Editing a minibinder against a deazaflavin-dependent oxidoreductase

A lone tryptophan on an arginine-rich helix marks this site on a deazaflavin-dependent oxidoreductase of the nitroreductase family, from Streptosporangiales. The starting binder has 76 residues, with three helices and a long loop between the first two.

Target sequence: MTSADLPPRLARMSRVPARLLSWGVPMGPLRLLRTTGRRSGLLRTAPVALLKFDGREWLVSPFGDTHWVHNVRADGRAEVGRGRRFRRVRLTEVTGGREQAVLRAYRRKFGIVPFVRDTFDARPDAPRPVFLIDPPS

Starting binder: DNGLAFFALDSAMSQLAAALDEKDDDGYFDPNAGLEDVSEKEMKRIAKKLEKLKKKLSKGEISYKEFEKRYEKIFD

The two are predicted to dock like this:
Amino acid sequence: MTSADLPPRLARMSRVPARLLSWGVPMGPLRLLRTTGRRSGLLRTAPVALLKFDGREWLVSPFGDTHWVHNVRADGRAEVGRGRRFRRVRLTEVTGGREQAVLRAYRRKFGIVPFVRDTFDARPDAPRPVFLIDPPS
Amino acid sequence: DNGLAFFALDSAMSQLAAALDEKDDDGYFDPNAGLEDVSEKEMKRIAKKLEKLKKKLSKGEISYKEFEKRYEKIFD
């Protein structure tokens, strides 16, 4: 299944914000994440949402172990930004109680959108990796 | 927070597209794929409509339910 399998309206809805980000248009917490492809070694880009919580910044993968998650696990060095404005970061996966607190904050802040809330609630135990964002080492 | 609400939808849809459309074994995502027939002029029009609609939500002029309905129609 790809986004092309979605009805045309939904396909455009799902892709237009990322294209606007690539042009440098600010889209709130939405950013492009640049990682090193774990198999290719090439630059890979994925849209992510910055979550500010507990005085820190976080990334959550609400759809599980996507490719960007695997890339970050192999190499936690990444860039976050839009257009031509990217900052280097270090991503560290967190698990346990801190992970759960971040997931609750993510659902609370983004779950105002029914799609997000319903996705979380339909599979409450689905893996949703959580990463802390730090400055580069 | 009304400001976060309208970006939550953008964020959810974009992350879904990336999860669905990742190519090759380590996640090539092209933000332009599937938009080849959408001109730069049309993209600017969409961006302008989105900004205007998000301002209405942040000012409390429309409900989130109405915002979501109009948001979807921008992409018709």

All structures are computed, and every outcome comes from comparing predicted interfaces rather than from measurement. Each variant is made from the current lead, initially the starting binder, and all edits are to binder residues.

Variant 1. D26L+Y28E gives a large predicted loss of affinity. In the binder's loop, D26 hydrogen-bonds to target R39 and S40 and forms a salt bridge with target R44, against which binder Y28 rests. The variant cannot be placed reliably. Leucine could not make those polar side-chain bonds, a plausible cause, although removing the tyrosine may also contribute.

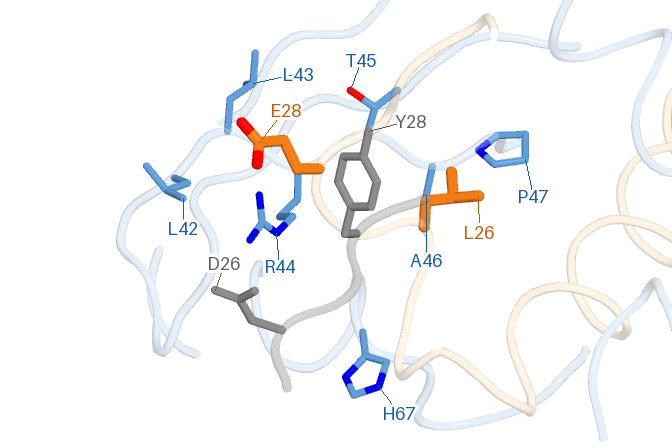
D26L+Y28E laid onto the earlier pose near target R44 and H67, with old side chains gray, new ones orange and target residues blue. Throughout, dashed lines are the polar contacts of just the one model drawn; the description keeps to bonds found in a majority of the models.

Variant 2. Q15G+P31E+L35S is expected to reduce affinity greatly. Binder Q15, in helix 1, touches target V48, P62 and F63, while the loop's P31 and L35 lie along the arginine-rich target helix. No dependable pose emerges. Glycine may destabilize helix 1, and the polar replacements may weaken the loop's packing.

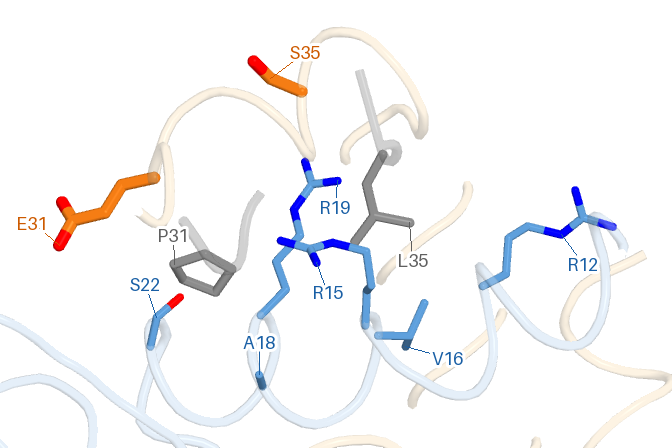
L35S and P31E laid onto the earlier pose beside target R15, V16, A18 and R19.

Variant 3. D21N+A33E leaves predicted affinity about unchanged, and the current lead stays. At the end of helix 1, N21 gives up hydrogen bonding to target S3 and the salt bridge with target R15, though it still touches that arginine. Binder position 33 bonds to the same arginine through its backbone, which may explain why either side chain serves.

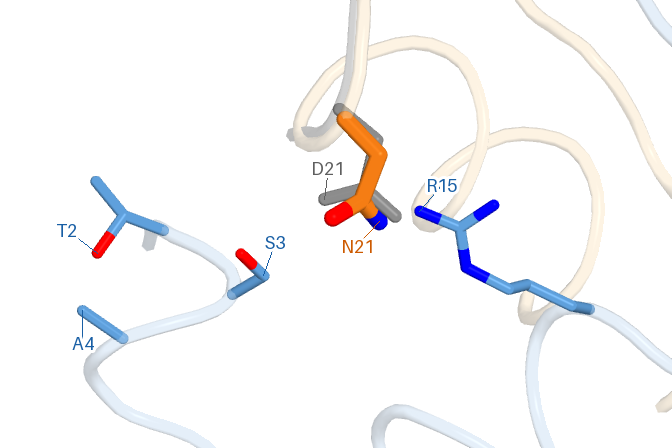
D21N beside target S3 and R15.

Variant 4. D10Q+Q15M+E22S brings a predicted gain and becomes the current lead. Binder Q10 keeps its contact with target P17 and also reaches M27. Binder M15 stays against target V48 and P62 but leaves F63, and the loop's S22 still touches target H67. Methionine plausibly suits its nonpolar neighbors better than glutamine, though no single edit can be credited.

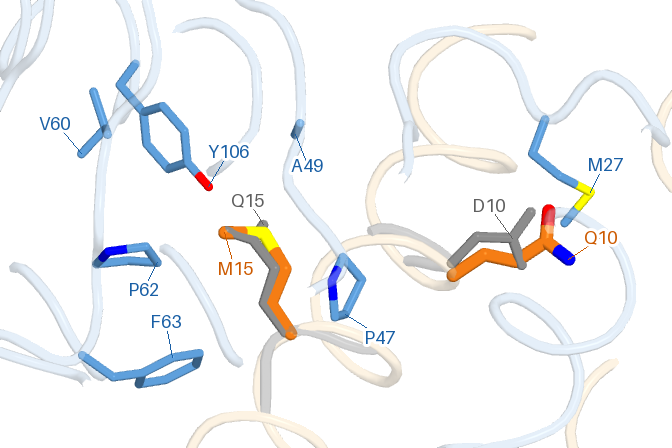
Q15M and D10Q with target M27, P62 and F63.

Variant 5. S14T+A33E+E72M is expected to enhance affinity, and all three edits are carried forward. In helix 1, T14 meets target L30 and P47 as serine does, perhaps more snugly with its extra methyl group. Binder E33 keeps its backbone bond. In helix 3, position 72 trades target M13 for L10, bringing a nonpolar side chain to a nonpolar partner.

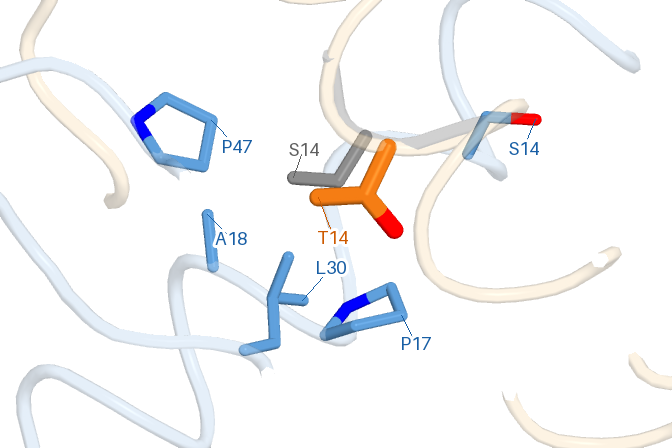
S14T among target P17, L30 and P47.

Variant 6. L4E+D25E yields a predicted gain and takes over as the current lead. Binder position 4 loses its packing against target K109 and I112. In the loop, E25 keeps a backbone bond to target H67, adds another to R38 and forms a salt bridge with R39. These contacts may explain the gain, although aspartate also makes them in the starting binder.

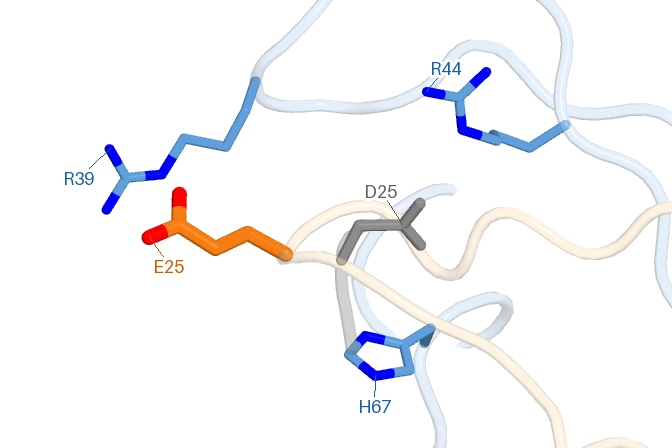
D25E with target R39, R44 and H67.

Variant 7. With E25L+G34S+F75I, the predicted loss is large. Leucine cannot replace the salt bridge from binder E25 to target R39, and isoleucine lacks the ring that F75, in helix 3, lays across target R12, M13, V16 and P17. Binder G34 only grazes the target but may give the loop needed flexibility. Without a trustworthy pose, these explanations remain tentative.

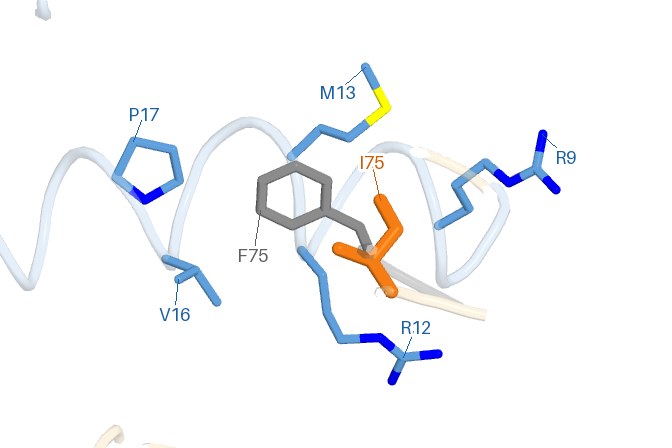
F75I laid onto the earlier pose near target R12, M13, V16 and P17.

Variant 8. L16F+G27A+E33N is expected to reduce affinity sharply. In helix 1, L16 sits against target F63 and F115, whereas F16 finds no stable partner and the binder shifts. Binder A27 makes no lasting contact, and N33 loses the backbone bond to target R15. The larger ring may fit poorly, or replacing glycine may strain the loop.

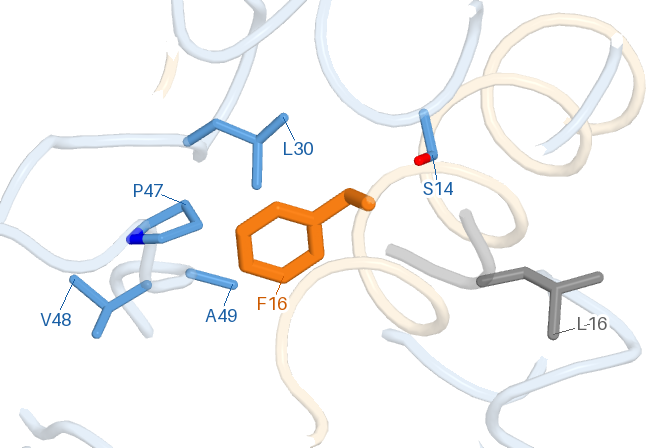
L16F, with the old binder laid onto the new pose, near target L30, P47 and V48.

Variant 9. F7E+L35V+I46N produces a large predicted loss. In the current lead, F7 covers the target loop of M27, G28 and P29. Binder L35 lies against target R15 and R19, and I46, in helix 2, touches target V16. The variant has no convincing placement, perhaps because polar side chains serve poorly at the nonpolar contacts of positions 7 and 46.

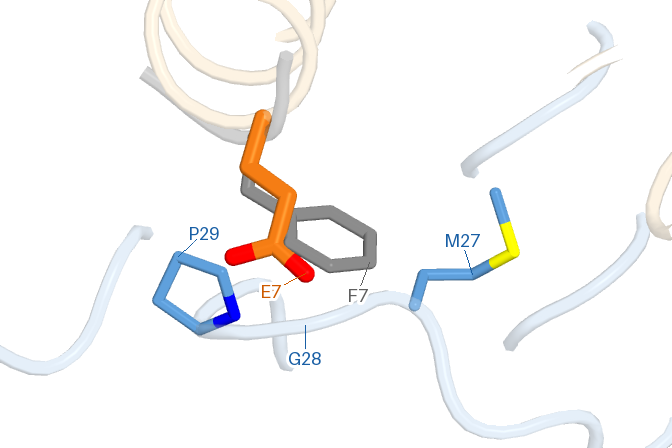
F7E beside target M27, G28 and P29.

Variant 10. L16K+P31F+E68V is expected to reduce affinity. Binder K16 still touches target F63 and F115, but brings a charge near those rings. Binder F31 spreads onto target S22, L32 and T45. In helix 3, V68 loses glutamate's packing against target P114 and F115 and its hydrogen bond to the latter's backbone. The costs at 16 and 68 may outweigh any benefit at 31.

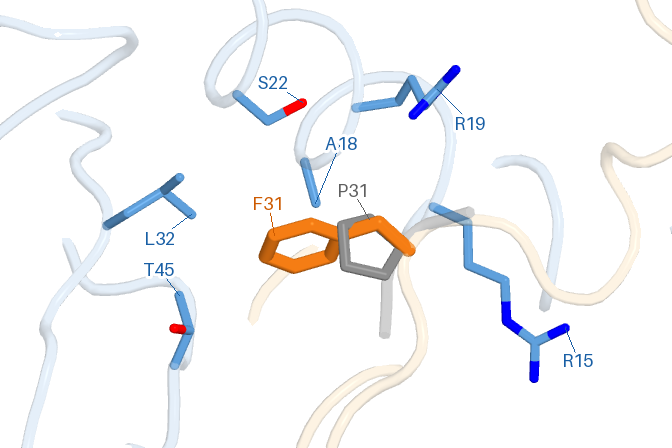
P31F with target A18, S22, L32 and T45.

Variant 11. F7Y+T14S+E25D leads to a large predicted loss. Binder Y7 and D25 retain their predecessors' contacts, while binder S14 loses target L30. That hints at a role for threonine's methyl group, but serine reaches this leucine in an earlier lead, and the contacts do not explain so large a drop.

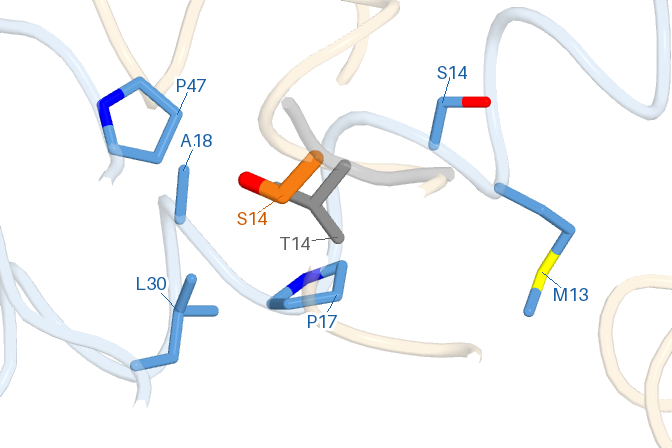
T14S near target P17, L30 and P47.

Variant 12. L9V+G27T is expected to reduce affinity substantially. In helix 1, the shorter V9 keeps target V113 but no longer reaches F115. Binder T27 gains a backbone bond to target R44, while binder D24 loses its salbridge-forming contact with that arginine. Thinner packing, a rearranged loop or both could be responsible.

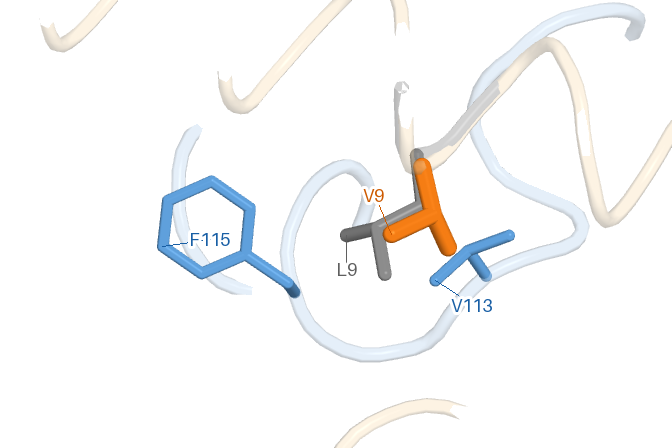
L9V beside target V113 and F115.

Variant 13. For F7Y+D21A+D30H, the result is a predicted loss. Binder Y7 covers the same target loop, and position 30 remains peripheral. Binder A21 gives up contact with target L6, the hydrogen bond to target S14 and the salt bridge with target R15. Since asparagine is tolerated in variant 3, polarity or size may matter more here than charge, though the other edits could also contribute.

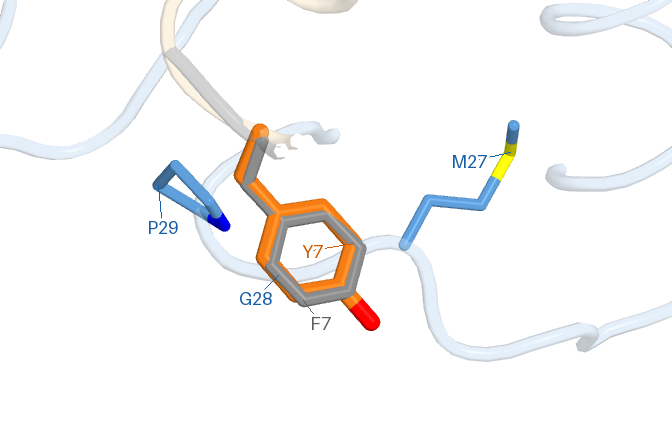
F7Y with target M27, G28 and P29.

Variant 14. S11Y+G27Q+F29S shows a large predicted loss. Binder Y11 extends from helix 1 to target L30, V48 and A49 and hydrogen-bonds to V60 and Y106, while binder Q27 bonds to target N71. However, binder S29 exchanges phenylalanine's packing against target S14, R15, A18 and P47 for a hydrogen bond to R44. The new contacts may not repay the loss of that ring or of the loop's glycine.

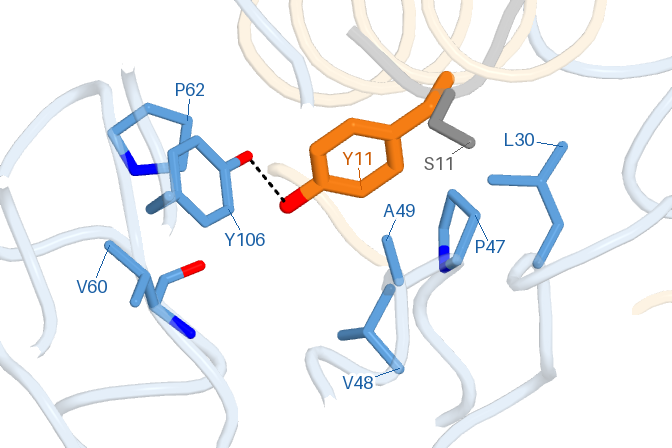
S11Y among target L30, V48, A49, V60 and Y106.

Variant 15. A8T+L16K+L20V, all in helix 1, is expected to reduce affinity. Binder T8 adds contacts with target V113 and V116, and V20 loses an already faint contact. Binder K16 keeps target F63 but leaves F115 for S3 and L6. As in variant 10, lysine may suit this aromatic patch poorly, although it is never tested alone.

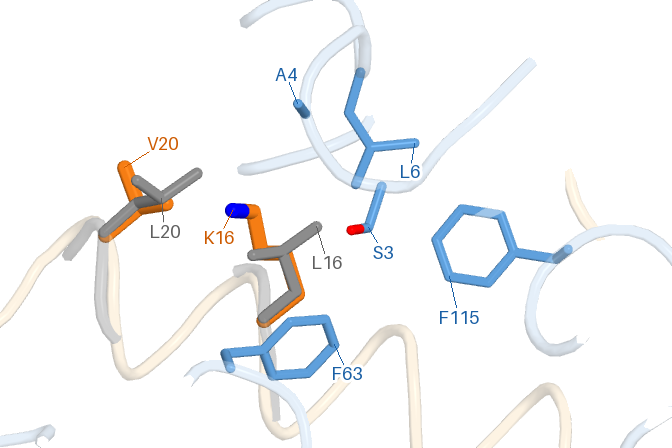
L16K and L20V near target S3, L6, F63 and F115.

Variant 16. F7W+D24S+I46V results in a predicted loss. Binder W7 touches the same target residues as phenylalanine. Binder S24 loses the salt bridge with target R44, and V46 no longer holds target V16. The two shortened side chains offer the simplest explanation, but their effects cannot be separated from the tryptophan's.

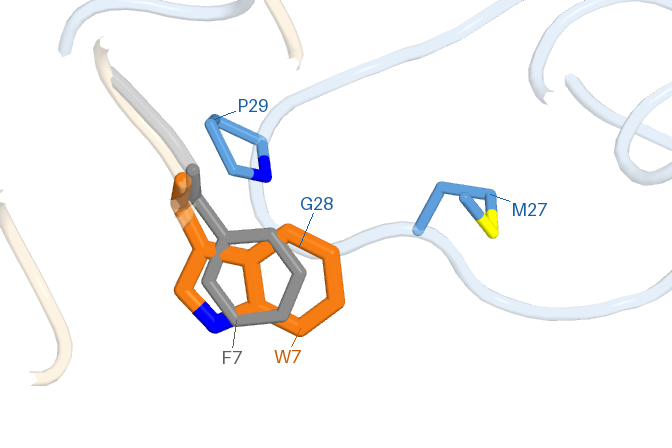
F7W against target M27, G28 and P29.

The best design overall is variant 6, which carries L4E+D10Q+S14T+Q15M+E22S+D25E+A33E+E72M. Its interface is confidently modelled, and its predicted gain over the starting binder is large.

Final sequence: DNGEAFFALQSAMTMLAAALDSKDEDGYFDPNEGLEDVSEKEMKRIAKKLEKLKKKLSKGEISYKEFEKRYMKIFD

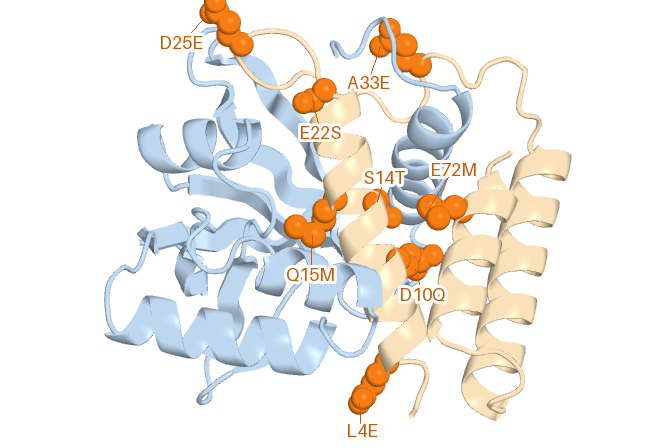
The final complex, with the target pale blue, the binder pale orange and side chains that differ from the start as orange spheres.

The predictions favor a largely nonpolar face on binder helix 1: F7 against the target's M27 loop, L9 and L16 against target F115, T14 beside target L30, and M15 against target V48 and P62. In the binder's loop, they favor acidic residues at 24, 25 and 26 facing target R39, S40 and R44, followed by glycine at 27. The target's arginine-rich helix is best served by hydrophobic packing from binder F29, L35, M43, I46 and F75, with a polar residue at 21, while binder E68 supplies a hydrogen bond to the backbone of target F115.

Because the edits come in groups, each preference is an inference. Together, the predictions argue against removing the loop's acids, shortening the packing side chains, or placing charge or extra bulk at binder positions 7 and 16, even when new contacts appear elsewhere.